Student: The target is a DUF6894 domain-containing protein from Alphaproteobacteria, possibly just one domain of it, and the binder is a nanobody.

Target sequence: MPKYFIDVAEGTHFIEDEVGTILPDRESGRQVALQSLSDMIKEDLPTGENQTFIATVRDEQGEESYCAKITLSARSSTPLA

Starting nanobody: DVQLQESGGGSVQAGGSLTLSCTASGLTTSRHFMGWYRQAPGKERELIATILFRSIPMYKDSVQGRFIITRDNTGDNTKSTVTLQMNRLKPEDTAVYYCNTRVLRTGEQTWGQGTRVTVSS

The two are predicted to dock like this:
């Protein structure tokens, strides 16, 4: 079965998967990437006005097979004086 | 600061089992890796198992199928516990095992004090 590498990022910081995971196919890699994004947000609410989360799937050749990104764009209202 | 408290380890005969536990406290976010590295005598420290929150556990080939990492984030997001169940132990698994956390947003790592595991033939 092929091996896939799931890299993750929050904002400008990136963590490369050095170990990889054996998965049956590319669809399984896609599902793992999306589940990783869901887990990253579900347990800890984003607190900034602009935040990005990225999960990237690489194959054994180092080629990206899937990339998913979640972006929060928010703003605070100005308090009335 | 993140604080790590490790437990478990010791001596066991080949074919036996041991369980390591690690609790991280003082976390400022739930978005972090927790995992286990090991360092055998004369070898470099190597990552053997890791998990990002509830994502699929990842294992070094040499331990896959024998070691099981599980993670429990009960209560609040400032505390997390991981357990490494080590089965069918071999003399080659003899090493000091280190718990590690890595915060996703900053890349900052925290290391445990190390837990000695000895597997005799």

Where is the site?

Tutor: Numbering each chain sequentially, without an antibody scheme, it spans the target's strand residues V8, E10 and I15, a helix running through V32, D39, M40 and E43, and the loop residue D44. Every structure and binding change here is a computational prediction, not an observation.

Student: The nanobody's F53, in CDR2, packs against target D39 and E43. Is the F53→V mutant a stronger binder than the start, or a weaker one?

Tutor: A stronger one, by prediction, so it becomes the current lead. Valine keeps those contacts, and framework N77 gains a hydrogen bond to the backbone of target E43. A smaller side chain may let the helix settle closer.

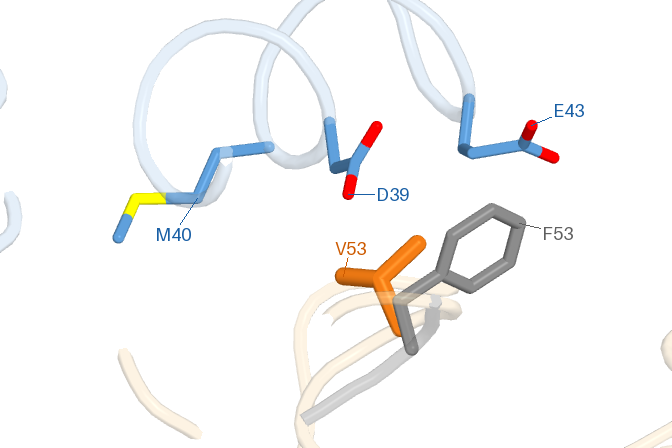
F53→V beside target D39, M40 and E43, with the old side chain gray, the new one orange and target residues blue. The close-ups each come from a single predicted structure, whose polar contacts are dashed; some don't hold up in repeat predictions, and the text doesn't count them.

Student: In CDR3, R102 rests on target I15, and L104 on V8, A9, E10, I15 and M40. What do R102→M and L104→H mean for engagement?

Tutor: Probably much weaker engagement, with no reliable pose. Polar histidine may suit that largely greasy patch poorly, but either mutation could be responsible.

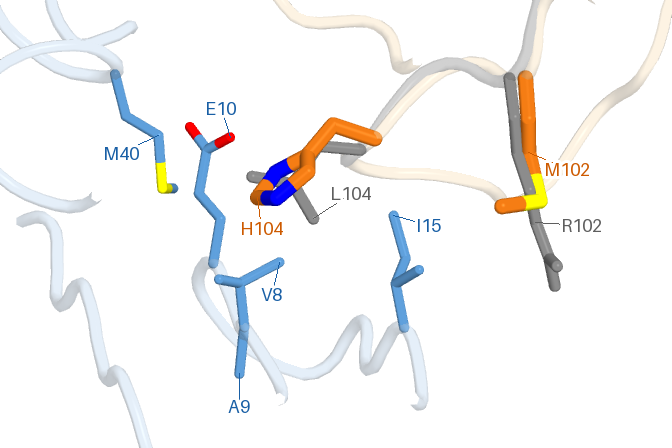
L104→H and R102→M with target V8, A9, E10, I15 and M40.

Student: Y59 in CDR2 grazes target V19 and G20, while G107 in CDR3 makes a backbone hydrogen bond to target H13. Rank Y59→F with G107→H against the current lead.

Tutor: The lead is predicted to bind more strongly. F59 still only grazes, H107 loses the hydrogen bond, and L104 slips off target A9 and M40. Despite new contacts elsewhere, a displaced CDR3 may be the cost.

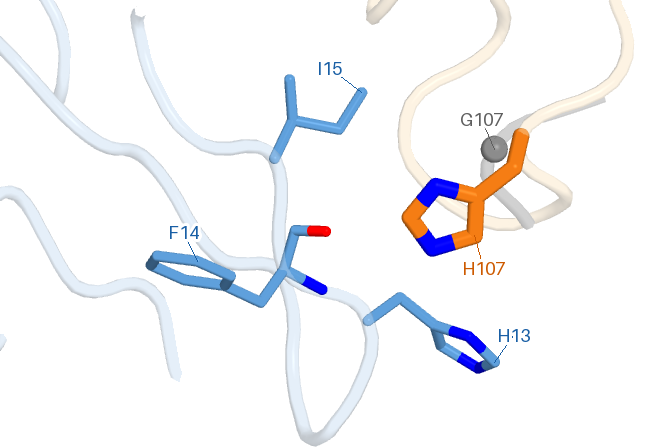
G107→H near target H13, F14 and I15.

Student: S55 in CDR2 lightly touches target S36 and D39, and R102 rests on I15. Suppose we introduce S55→L and R102→F?

Tutor: Binding would probably weaken greatly, and no dependable pose emerges. Both mutants replacing R102 fare badly, which hints that arginine matters there, though neither isolates it.

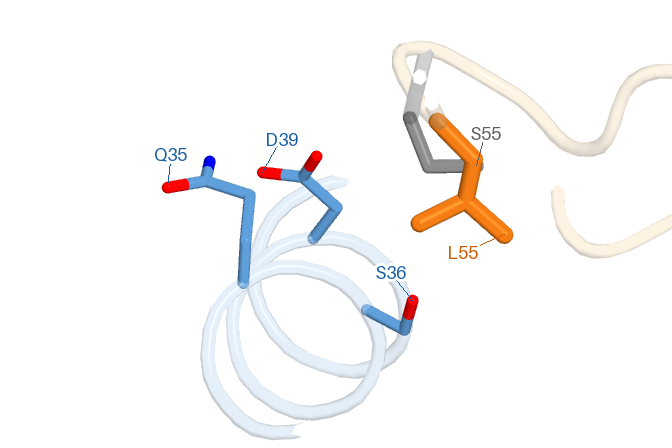
S55→L near target Q35, S36 and D39.

Student: T29 in CDR1 hydrogen-bonds to target D44. Is T29→S stronger or weaker?

Tutor: Weaker, in the prediction, and its placement is uncertain. Serine keeps the hydroxyl, so threonine's methyl group may help steady the loop.

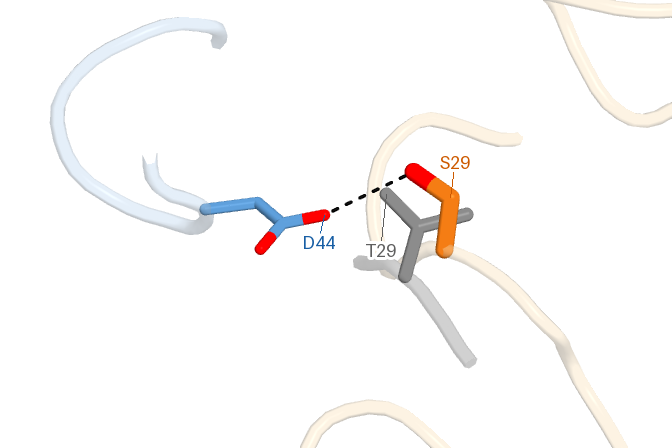
T29→S beside target D44.

Student: I56 in CDR2 packs against target V32, and L104 covers the patch around V8. What do you predict for I56→M with L104→V?

Tutor: Probably stronger engagement, and both carry forward. M56 stays on V32, and V104 keeps the patch except M40. Nanobody V53 now reaches M40, and S55 hydrogen-bonds to target D39. The interface may seat better, though the credit can't be divided.

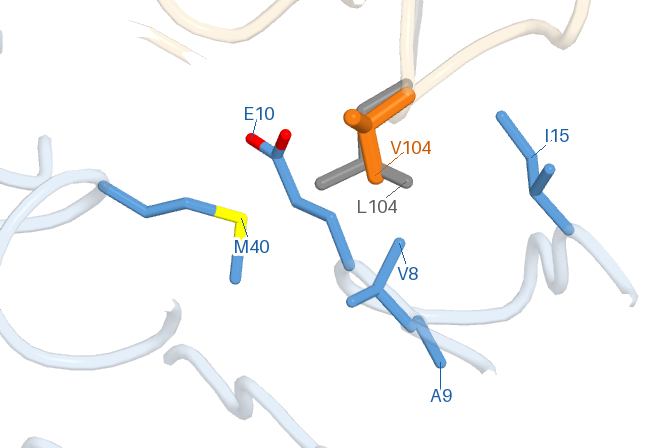
L104→V with target V8, A9, E10, I15 and M40.

Student: L52 in CDR2 touches target V8 and M40, V53 touches D39, M40 and E43, and R105 in CDR3 touches E10. How does a mutant with L52→M, V53→I and R105→K rank?

Tutor: The current lead appears far stronger, and the mutant has no trustworthy pose. Each swap is conservative, so the fit may be sensitive to shape, but no culprit stands out.

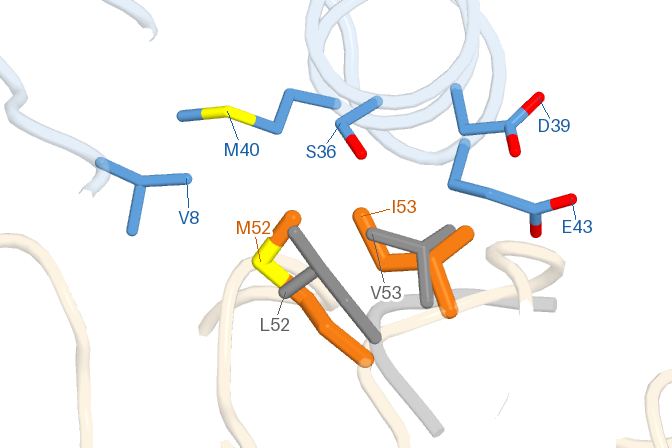
V53→I and L52→M with target V8, S36, D39, M40 and E43.

Student: R54 in CDR2 forms a salt bridge with target E43, and M56 lies on V32. What would happen with R54→N and M56→N?

Tutor: Binding would likely fall sharply, with no settled pose. Short, neutral, polar asparagine can replace neither the charge pair nor the greasy contact, which plausibly explains it.

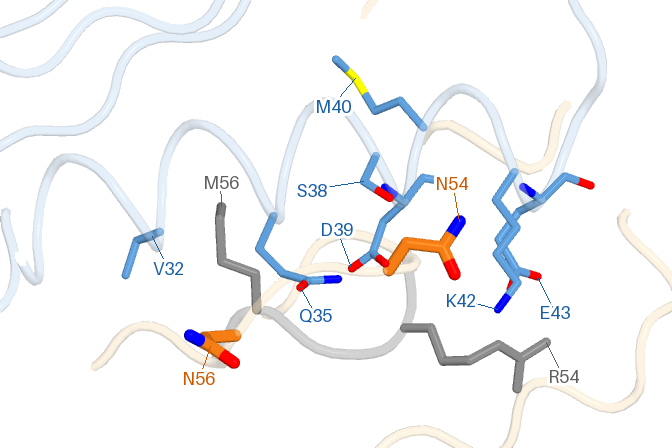
M56→N and R54→N laid onto the earlier design's pose, near target V32, D39 and E43.

Student: T29 bonds to target D44, V104 packs around V8 and I15, and G107's backbone bonds to H13. Is T29→S with V104→F and G107→A stronger or weaker?

Tutor: Far weaker, as modelled, without a credible pose. Phenylalanine may crowd the patch and alanine may restrict the loop, but T29→S is already suspect.

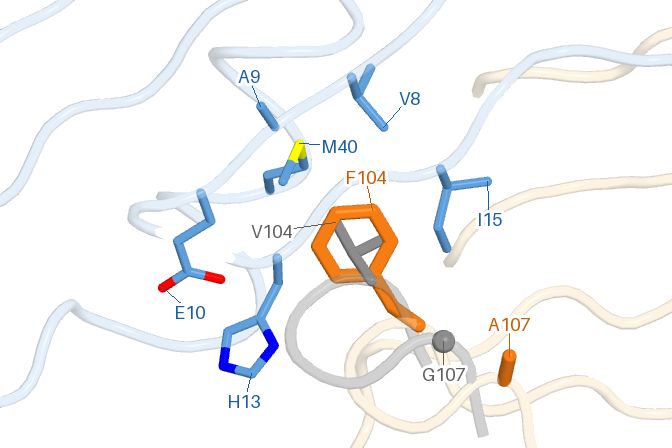
V104→F and G107→A with target V8, E10, H13, I15 and M40.

Student: What about T29→S alone on this lead, where threonine still bonds to target D44?

Tutor: Probably weaker engagement. Serine keeps the bond here, while nanobody R54 loses its packing against target E43. Threonine's shape seems to contribute beyond its hydroxyl.

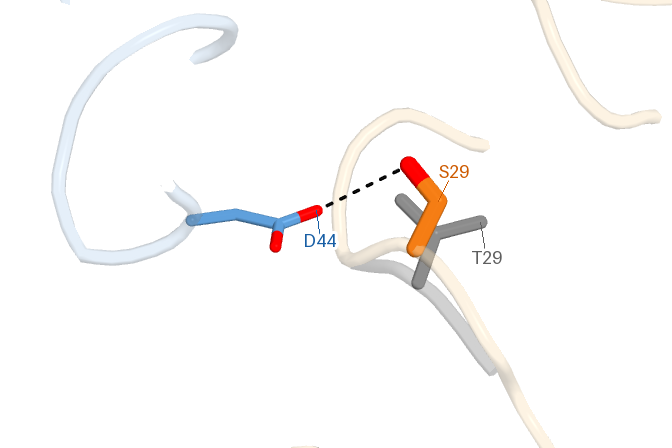
T29→S next to target D44.

Student: S30 in CDR1 bonds to target D44 through its backbone, and R54 pairs with E43. Rank S30→V with R54→K against the current lead.

Tutor: The mutant appears much stronger and becomes the lead. V30 keeps the backbone bond and adds packing against target E43 and D44. K54 preserves the salt bridge, though it sits near the target's like-charged K42. The added packing is a plausible cause, but neither mutation appears alone.

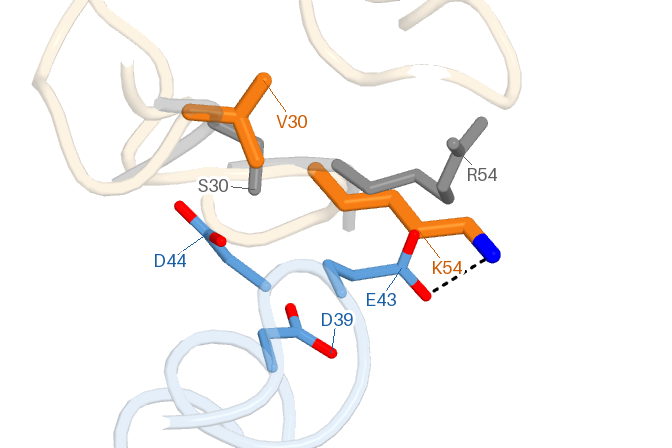
R54→K and S30→V with target D39, E43 and D44.

Student: T106 in CDR3 just brushes target H13. Suppose it becomes valine, T106→V?

Tutor: Binding would probably weaken. Valine brushes H13 in the same way, so the contacts don't explain the loss.

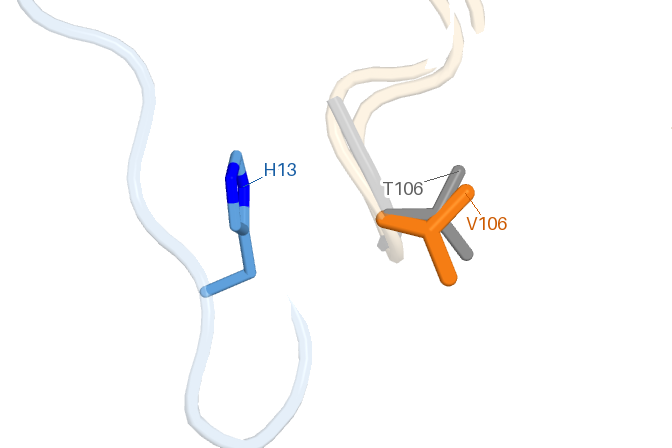
T106→V near target H13.

Student: Is T29→Y, replacing the threonine bonded to target D44, stronger or weaker?

Tutor: Much weaker, the model suggests. Tyrosine finds no steady contact, nanobody R31 loses its bond to the backbone of target M40, and V104 leaves A9. With serine also unfavorable, this spot seems to need threonine's particular size and shape.

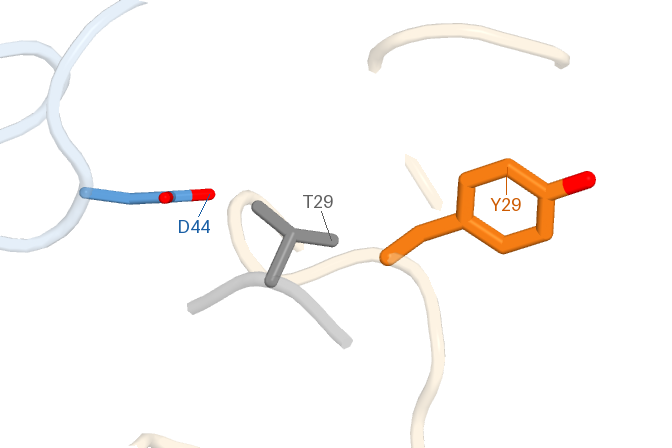
T29→Y near target D44.

Student: R31 in CDR1 forms a salt bridge with target E10, bonds to the backbones of M40 and D44, and packs against the target's F53. M56 touches target V32, Q35 and S36. What follows from R31→H with M56→Y?

Tutor: Probably weaker engagement. H31 keeps the packing and backbone bonds but offers E10 only a hydrogen bond, while Y56 loses S36. Nanobody R105 picks up a salt bridge to E10, apparently without compensating. Arginine's charge may matter, though tyrosine could share the blame.

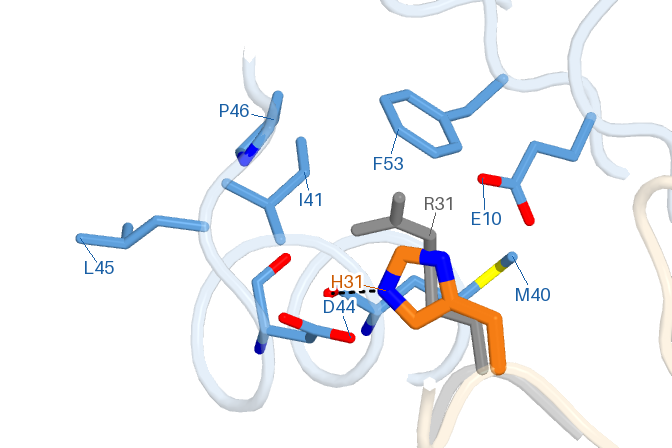
R31→H with target E10, M40, D44 and F53.

Student: In CDR2, S55 hydrogen-bonds to target D39, M56 touches V32, Q35 and S36, and P57 skims T21. How do S55→R, M56→F and P57→D together rank?

Tutor: The mutant appears stronger, so all carry forward. R55 forms a salt bridge with target D39 and packs against Q35. F56 lies against I6, T21 and V32, while D57 still only skims T21. Charge pairing and hydrophobic packing probably outweigh a lost contact between nanobody Q64 and target I22, though no mutation is isolated.

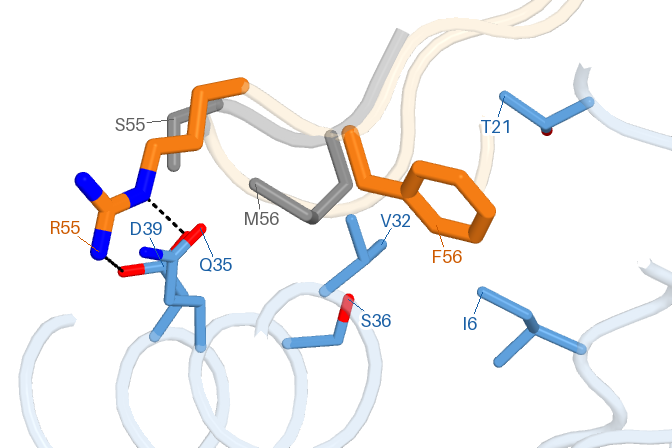
M56→F and S55→R with target I6, T21, V32, Q35 and D39.

Student: F33 in CDR1 packs against target V8 and I15, L52 against V8, and Y59 grazes V19 and G20. What would F33→V, L52→E and Y59→R do?

Tutor: Binding would likely weaken drastically, leaving no convincing pose. Shrinking F33 and putting a charge at 52 could both spoil the hydrophobic cover over V8. Arginine's part is unclear.

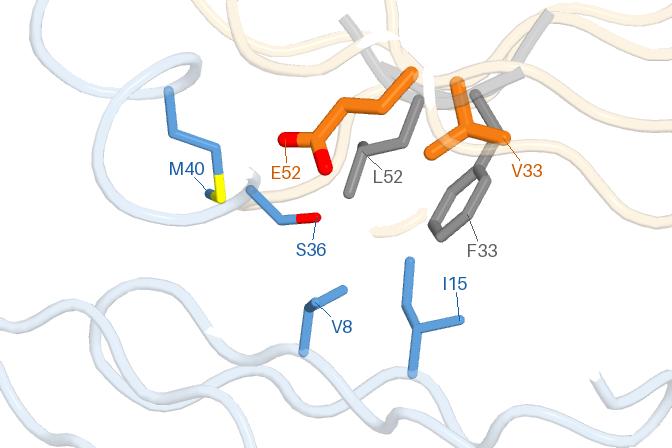
F33→V and L52→E laid onto the earlier design's pose, with target V8, I15, S36 and M40.

Student: T28 in CDR1 makes only glancing contact with target D44. Is T28→N stronger or weaker?

Tutor: Neither; it is predicted to bind about equally, and the current lead stays. Asparagine is just as peripheral, which probably explains the indifference.

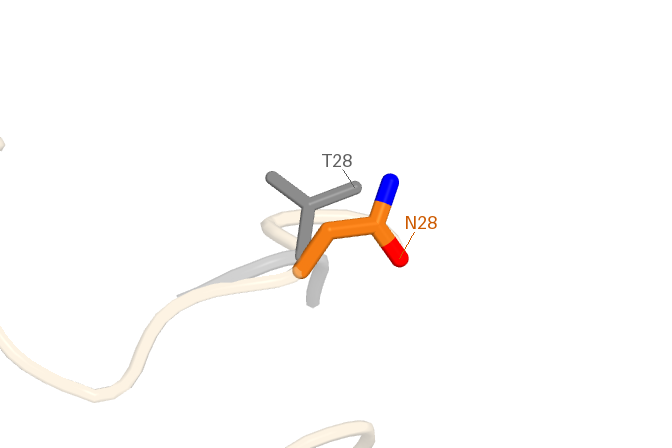
T28→N, with no target residue close enough to be drawn.

Student: Which design is best overall?

Tutor: The one carrying S30→V, F53→V, R54→K, S55→R, I56→F, P57→D and L104→V. It has a confidently modelled interface and is predicted to bind far more strongly than the start.

Final nanobody: DVQLQESGGGSVQAGGSLTLSCTASGLTTVRHFMGWYRQAPGKERELIATILVKRFDMYKDSVQGRFIITRDNTGDNTKSTVTLQMNRLKPEDTAVYYCNTRVVRTGEQTWGQGTRVTVSS

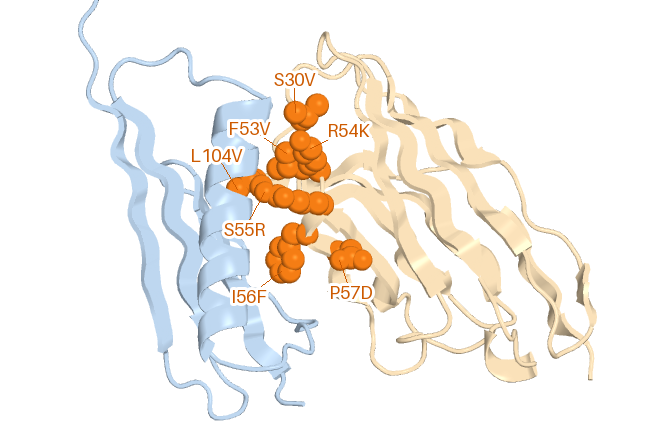
The final complex, with the target pale blue, the nanobody pale orange and side chains that differ from the start as orange spheres.

Student: So what does this target want from a binder?

Tutor: The predictions favor positive side chains facing its acids: nanobody R31 at E10, K54 at E43 and R55 at D39. Around target D44, they favor threonine at nanobody position 29 and valine at 30.

They also favor fitted hydrophobic contacts: nanobody F33, L52 and V104 over the target's V8 and I15 patch, a compact V53 against the helix, and F56 against I6 and V32. Nanobody R102, T106 and G107 look best left alone, while position 28 tolerates asparagine.

They disfavor serine or tyrosine at 29, polar or bulky replacements at 104, a charge at 52, and losing the positive charge at 31 or 54. Only the preferences for valine over phenylalanine at 53 and for threonine at 29 and 106 rest on single mutations; the other gains and losses come from combinations and are less certain.